# Designing a nanobody against an Rv3235 family protein

The target is an Rv3235 family protein from Arthrobacter, possibly a single domain of it.

Target sequence: MSQLKGQVHRLVQAIMEALNGSRPLQQLSRWMEPELFASLQLRRALVQESQEHFGRSRPSPYADAHVQSVHAQCPTSQIVEATAVVRCRKRTRAVAIRMEARRTSWIVTALEIG

Starting nanobody: QVQLQESGGGLVQAGDSLRLSCTTSGSSLSNFNVGWFRQAPGEEREFGASIFTNGPIVYADSVKGRFTISRDNAKNTVYLQMNSLKAEDTAVYYCAAIEAFPDSVFDDEDYWGQGTQVTVSS

A model of the two together, with the target as the first chain:
């Protein structure tokens, strides 16, 4: 459990970094379902478009993201459901994540960013 | 770095068993998800079985019930016990060590052995 919580912690941190532009989003593609990855690409593009429209001095809604805690459970040995508490510059967010053990990797199959 | 070596392949008769081993002389395998893959001539490499760092095991449908993967971290070895072998199991078998999730954006590499031949005659 603790090693798996550590993996969730790192993955959520990487997702938030990808959304705020401090990590290349493509680094995450192998760790999630293609449809979920595409939705993440769209979300980052919308944030970038918003910043261009309303001024570049406005920080990303995901700026300075820092995962503070992870609460995880395993409904089966091959499924993880977790919630991460993520502190961003403006506020704290809850990130819900579901992962499945597929072939050789844990793959994100659902993601909800509050 | 991680250097993987498969062993235990050979020529056997249908219905026989073989046990493959995957060992490393570099880093500990306990930090990796380890998988066995196979490739028959003229075909793409196909997933067989895997064992995760924290215990989960995944099997392809084609081998479920006949193959068993296990890990001995003290010996730095992952085994594939193959029972009830069939002619269609003939392939080169590769082990792979896959980083469970990258600790660094710059070290995201999978490691592969050179393979061991398994031939099942009918």

The site has two neighboring parts. One is largely helical and includes target L4, Q7, R10, L11, A14 and L28, with R30 and W31 on a loop. The other is a hairpin running from target M99 to W106, with R103 and T104 at its turn and the S77–Q78 loop nearby.

Residues are numbered sequentially along each chain, not by an antibody scheme, and belong to the nanobody unless labeled as the target's. Each design is compared with the parent sequence, the best one so far. All structures here are modeled, so read every effect on binding as a prediction, not a measurement.

## 1. N31D

N31D, in CDR1, is predicted to make little difference. Neither asparagine nor aspartate keeps a lasting contact with the target, so the new charge has no evident partner. The parent sequence stays.

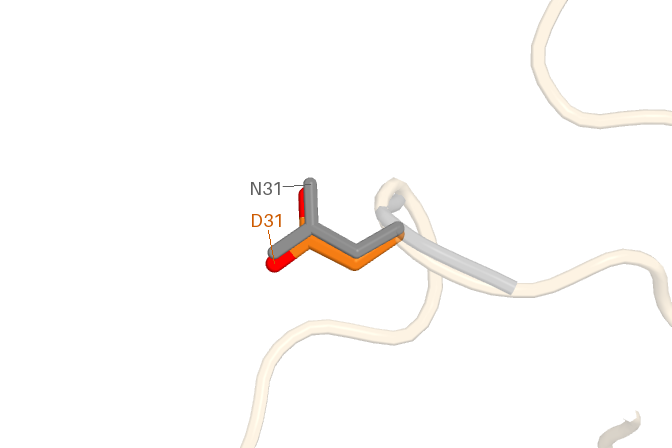
N31D has no target residue close enough to draw; close-ups show old side chains in gray, new ones in orange and target residues in blue. Dashes in these pictures mark polar contacts in a single prediction; some don't hold up in repeat predictions, and the text doesn't count them.

## 2. F52D

F52D is predicted to destabilize the complex severely and is dropped. In CDR2, F52 lies against target A101, R103, T104, S105 and W106. With aspartate there, the nanobody cannot be placed reliably. A short, charged group probably covers this hairpin poorly and is costly to remove from water.

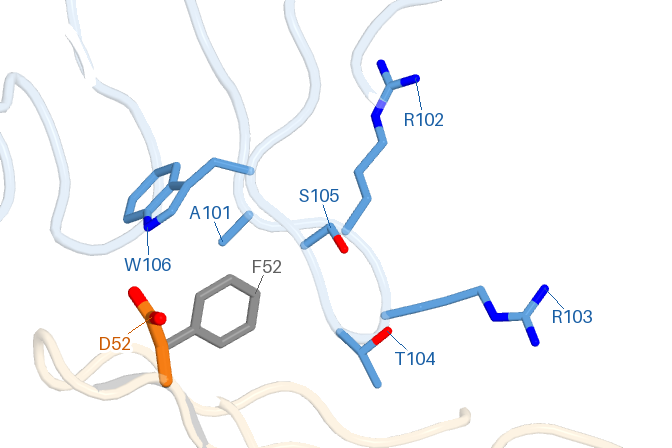
F52D, laid onto the parent pose, beside target residues A101 through W106.

## 3. S50L+I98Q

S50L+I98Q is expected to hurt badly and is not kept. S50 in CDR2 hydrogen-bonds to the backbone of target R103, and both it and I98 in CDR3 rest against target T104. The variant has no dependable binding geometry. Leucine removes a hydroxyl and adds bulk, while glutamine makes a nonpolar contact polar; either or both could be responsible.

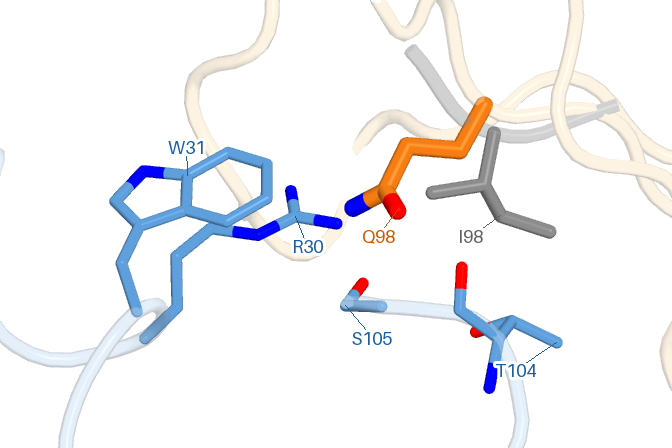
I98Q, laid onto the parent pose, with target R30, W31, T104 and S105.

## 4. F52Y

F52Y is predicted to be harmless, with no clear gain. Tyrosine preserves the ring's packing and adds hydrogen bonds to the backbone of target R102, R103 and S105. These may only repay the cost of taking the hydroxyl out of water. The parent sequence keeps F52.

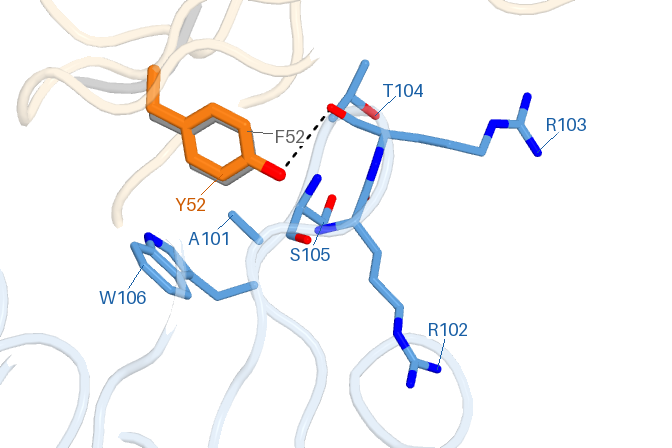
F52Y with target residues A101 through W106.

## 5. E99P

E99P, in CDR3, is predicted to stabilize the complex. Glutamate only grazes target W31, whereas proline packs against it. Elsewhere, framework F47 gains contact with target T104, and T53 gains a hydrogen bond to target Q7. Proline's nonpolar ring plausibly suits tryptophan better than a carboxylate does, and it may also steady the loop. E99P enters the parent sequence.

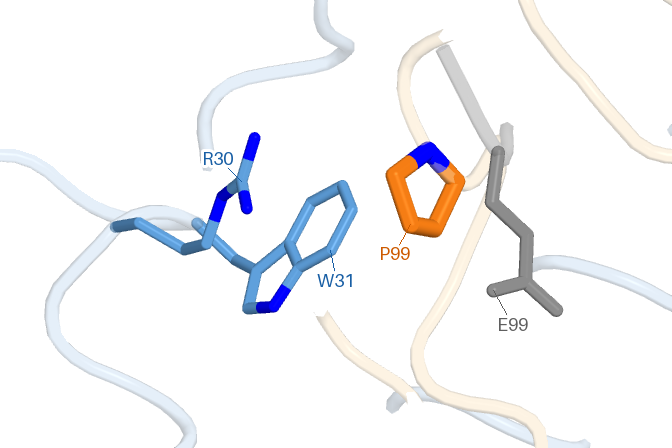
E99P with target R30 and W31.

## 6. T53V

T53V is expected to neither help nor hurt. Valine has threonine's shape without its hydroxyl, so this CDR2 position loses its hydrogen bond to target Q7 and merely brushes target Q3 and Q7. F101 gains packing against target Q7, which may compensate, or the bond may simply be worth little. T53 stays.

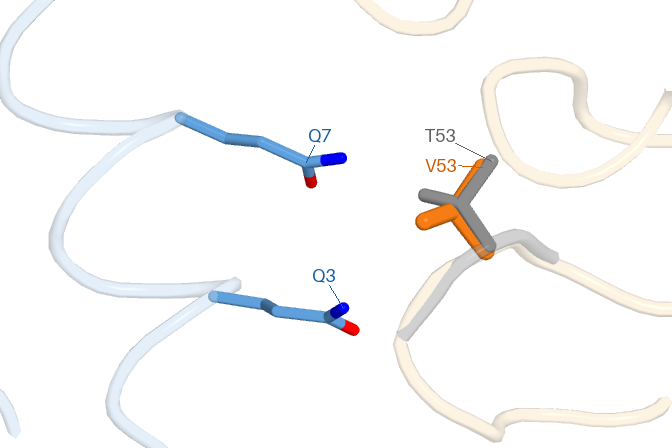
T53V with target Q3 and Q7.

## 7. F52L

F52L is predicted to be harmless but no improvement, and is not adopted. Leucine loses target R103 while still covering target A101, T104, S105 and W106. Other contacts shift: for example, the T53 backbone gains a hydrogen bond to target W106, and the I57 backbone loses one to target Q78. Taken with the aspartate and tyrosine designs, this suggests that position 52 needs hydrophobic bulk more than aromaticity.

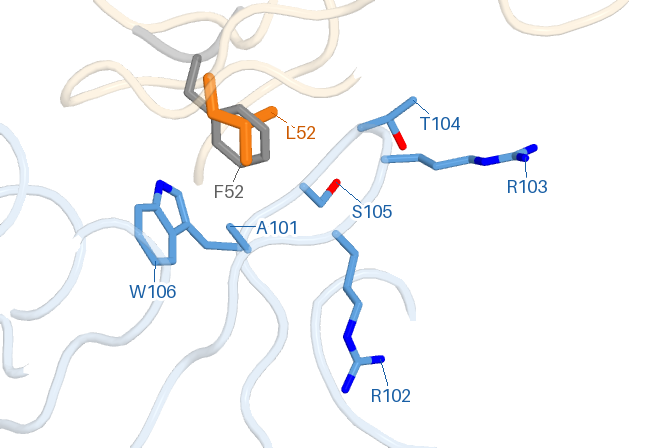
F52L with target residues A101 through W106.

## 8. V58F

With V58F, predicted stability is essentially unchanged. Valine, in CDR2, scarcely reaches target Q78, A101 and R103; phenylalanine packs against these and target R102. F101 also gains contact with target Q7, but the I57 backbone loses its hydrogen bond to target Q78. Gains and losses may cancel, and the parent sequence stays.

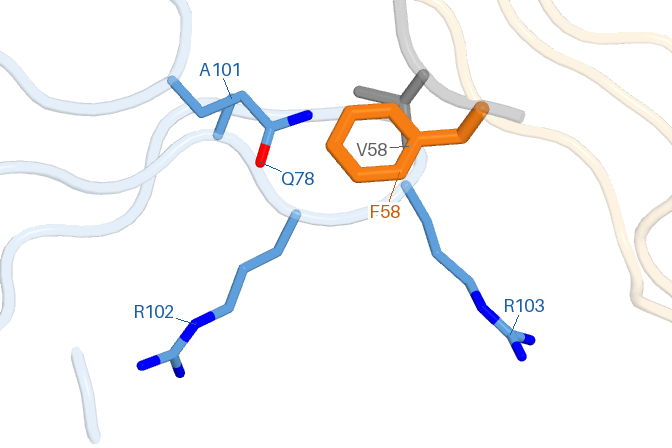
V58F with target Q78, A101, R102 and R103.

## 9. N31D

N31D, now in a sequence carrying P99, is again predicted to be neutral. Neither side chain engages the target consistently, and N31 is retained.

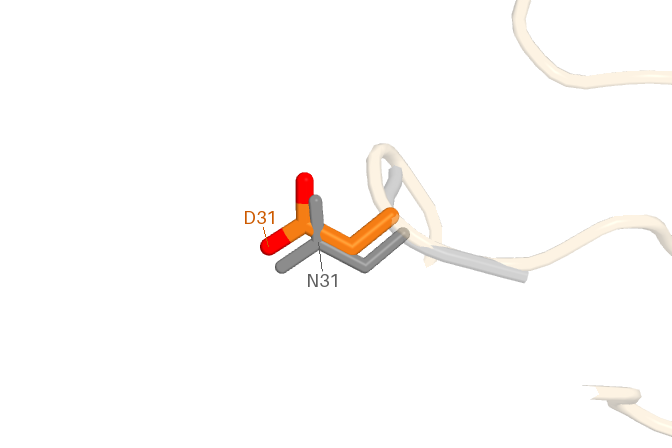
N31D, with no target residue near enough to show.

## 10. V58F+S104P

V58F+S104P is expected to help, and both changes enter the parent sequence. F58 packs against target A101 and R103, which valine hardly reaches. In CDR3, S104 only skims target R23, while P104 lies against target R10 and A14 and hydrogen-bonds to target R23 through its backbone.

CDR2 contacts rearrange too. N54 bonds to the backbone of target S77, and P56 trades target W106 for target S77 and Q78. The contacts of S50 with target T104 and of T53 with target Q7 disappear. Since V58F alone is neutral, proline's fit against the helix is the likelier source of the gain, though it may depend on F58.

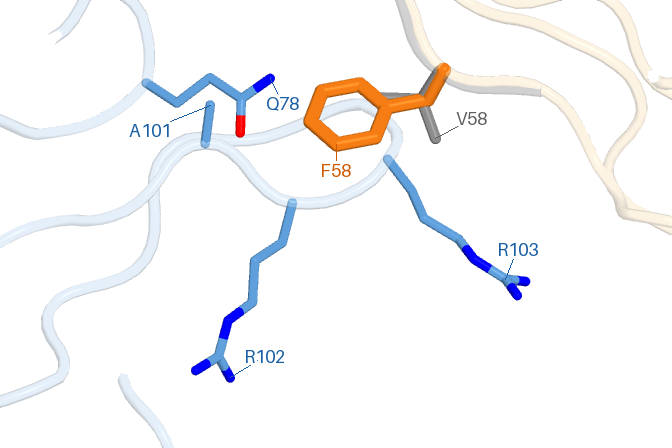
V58F, with the old binder laid onto the new pose, beside target Q78, A101, R102 and R103.

## 11. N33G

N33G is predicted to be very harmful and is discarded. N33 in CDR1 hydrogen-bonds to the backbone of target T104, whereas glycine holds no stable contact. N54 also loses its bond to target S77, and F52 exchanges target A101 for target R102. New packing by P56 and F58 does not make up the loss. The asparagine probably helps position the hairpin turn, and glycine may also loosen CDR1.

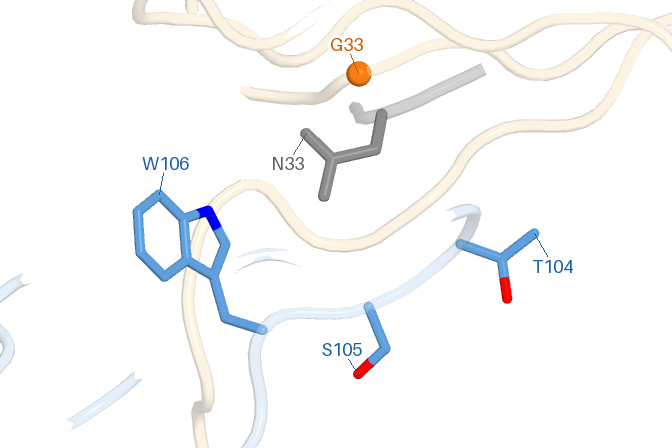
N33G with target T104, S105 and W106.

## 12. N54A+P102V

Together, N54A+P102V are predicted to destabilize the complex, so neither is kept. A54 loses asparagine's hydrogen bond to the backbone of target S77 and has only glancing contact with target Q3 and W106. In CDR3, P102 nestles among target L11, W31 and M99, but valine retains only the tryptophan. P56 also loses target S77, while N33 and F58 gain some packing. Each change removes a plausible source of stability, so neither can be singled out.

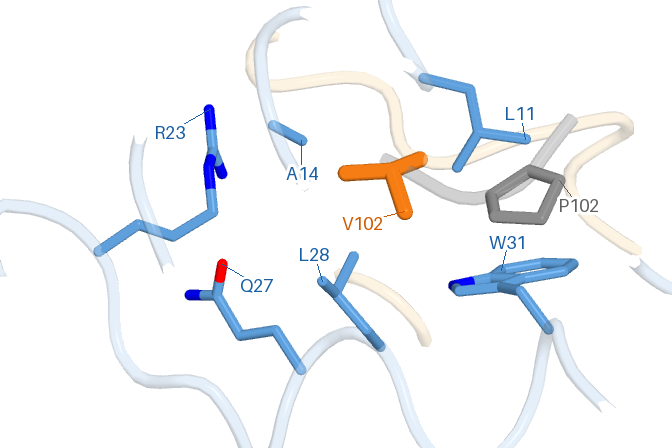
P102V, with the old binder laid onto the new pose, near target L11, A14, L28 and W31.

## 13. F106G

F106G is predicted to be helpful and joins the parent sequence. The position's own contacts do not explain this: F106 in CDR3 packs against target L28 and W31, while glycine has no persistent contact. However, P104 now reaches target L28, and D108 hydrogen-bonds to target W31. Removing the ring may give these neighbors the room or flexibility to fit the same surface better.

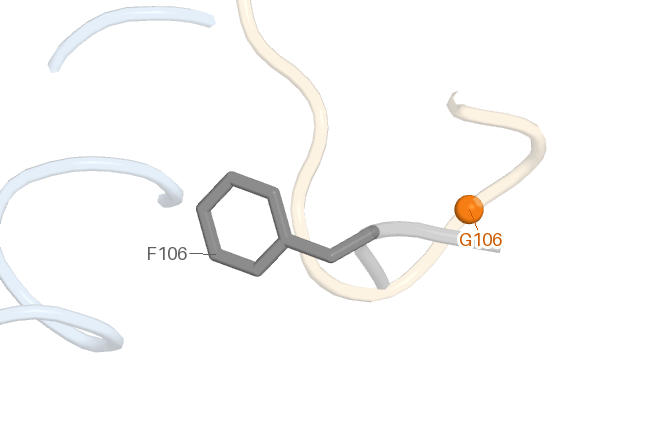
F106G, with the old binder laid onto the new pose and no target residue close enough to draw.

## 14. N31D+N54Y

N31D+N54Y is expected to hurt and is set aside. Position 31 remains unengaged. Y54 replaces the bond to target S77 with one to target Q3 and, through its backbone, one to target W106. P56 and F58 gain packing, but F47 loses target T104, and the hydrogen bonds from A100 to target W106 and from D108 to target W31 vanish. Given the earlier neutrality of N31D, the bulky tyrosine is the likelier cause, perhaps by shifting how the nanobody sits.

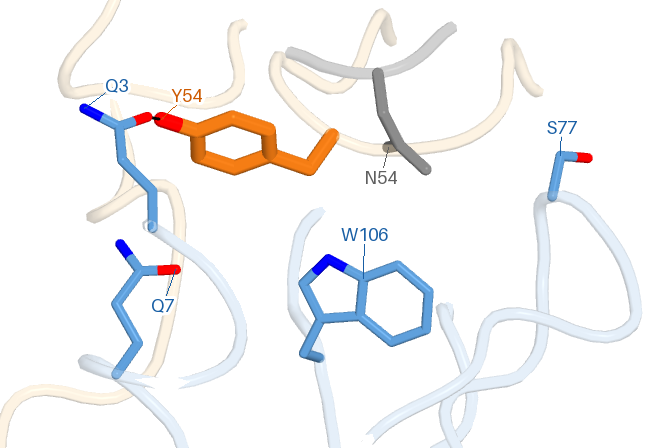
N54Y with target Q3, Q7, S77 and W106.

## 15. P102N

P102N is predicted to be harmful. Proline contacts target L11, W31, M99 and W106, whereas asparagine lies against target R10 instead. Its neighbors are disturbed as well: P99 loses target W31, A100 loses its bond to target W106, and F101 trades target L4 for target R10 and A14. A polar, more flexible residue seems poorly suited to this hydrophobic patch. P102 stays.

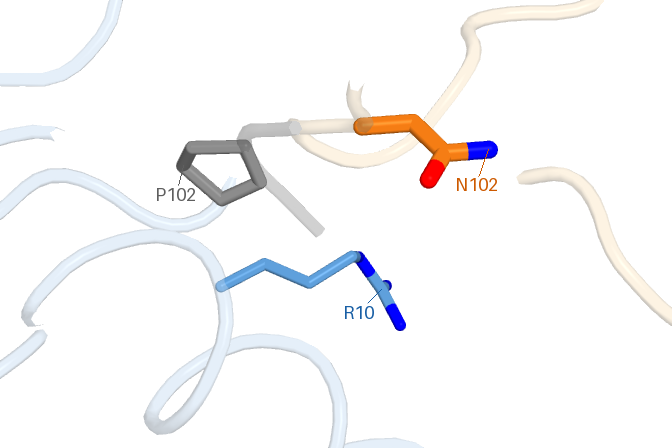
P102N, with the old binder laid onto the new pose, beside target R10.

## 16. N31D

On the current parent sequence, N31D is predicted to be harmless but no help, and is not adopted. Position 31 has no regular target partner before or after. This strengthens the inference that N54Y drives the loss in design 14.

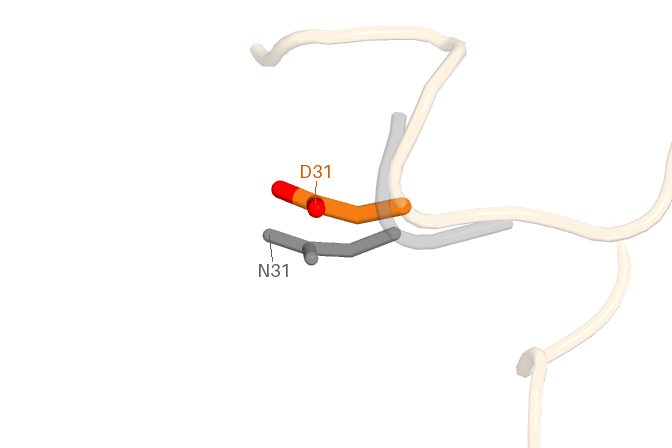
N31D, with no target residue within drawing distance.

## What the predictions favor

The best design is design 13, which carries V58F+E99P+S104P+F106G. It is predicted to form a far more stable complex than the starting nanobody, and its interface is modeled with confidence.

Final sequence: QVQLQESGGGLVQAGDSLRLSCTTSGSSLSNFNVGWFRQAPGEEREFGASIFTNGPIFYADSVKGRFTISRDNAKNTVYLQMNSLKAEDTAVYYCAAIPAFPDPVGDDEDYWGQGTQVTVSS

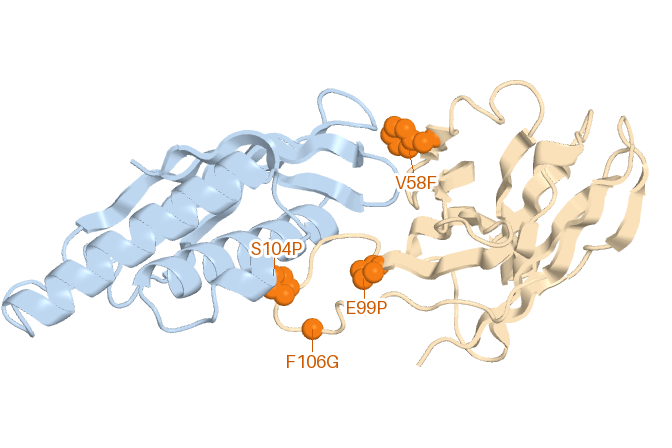
The final complex, with the target pale blue, the binder pale orange and the side chains that differ from the start as orange spheres.

At the target hairpin, the predictions favor N33 for its hydrogen bond to the target backbone, and a large, mostly nonpolar side chain at position 52, where phenylalanine, tyrosine and leucine all serve. Small, polar S50 and nonpolar I98 are worth keeping, although they are tested only together. Beside the hairpin, asparagine appears to suit position 54.

On the helical side, they favor a proline-rich CDR3: P99 against target W31, P102 in the hydrophobic patch, and P104, introduced with F58, against target L11, A14 and L28. Glycine is preferred to phenylalanine at position 106. The model also shows F101 packing broadly, D103 forming a salt bridge with target R10, and D110 forming one with target R30, though no design changes those positions.

The predictions argue against aspartate at 52, glycine at 33, asparagine at 102 and probably tyrosine at 54. They give little reason to add charge at position 31, and they favor a good fit of the whole loop over extra contacts from any one side chain.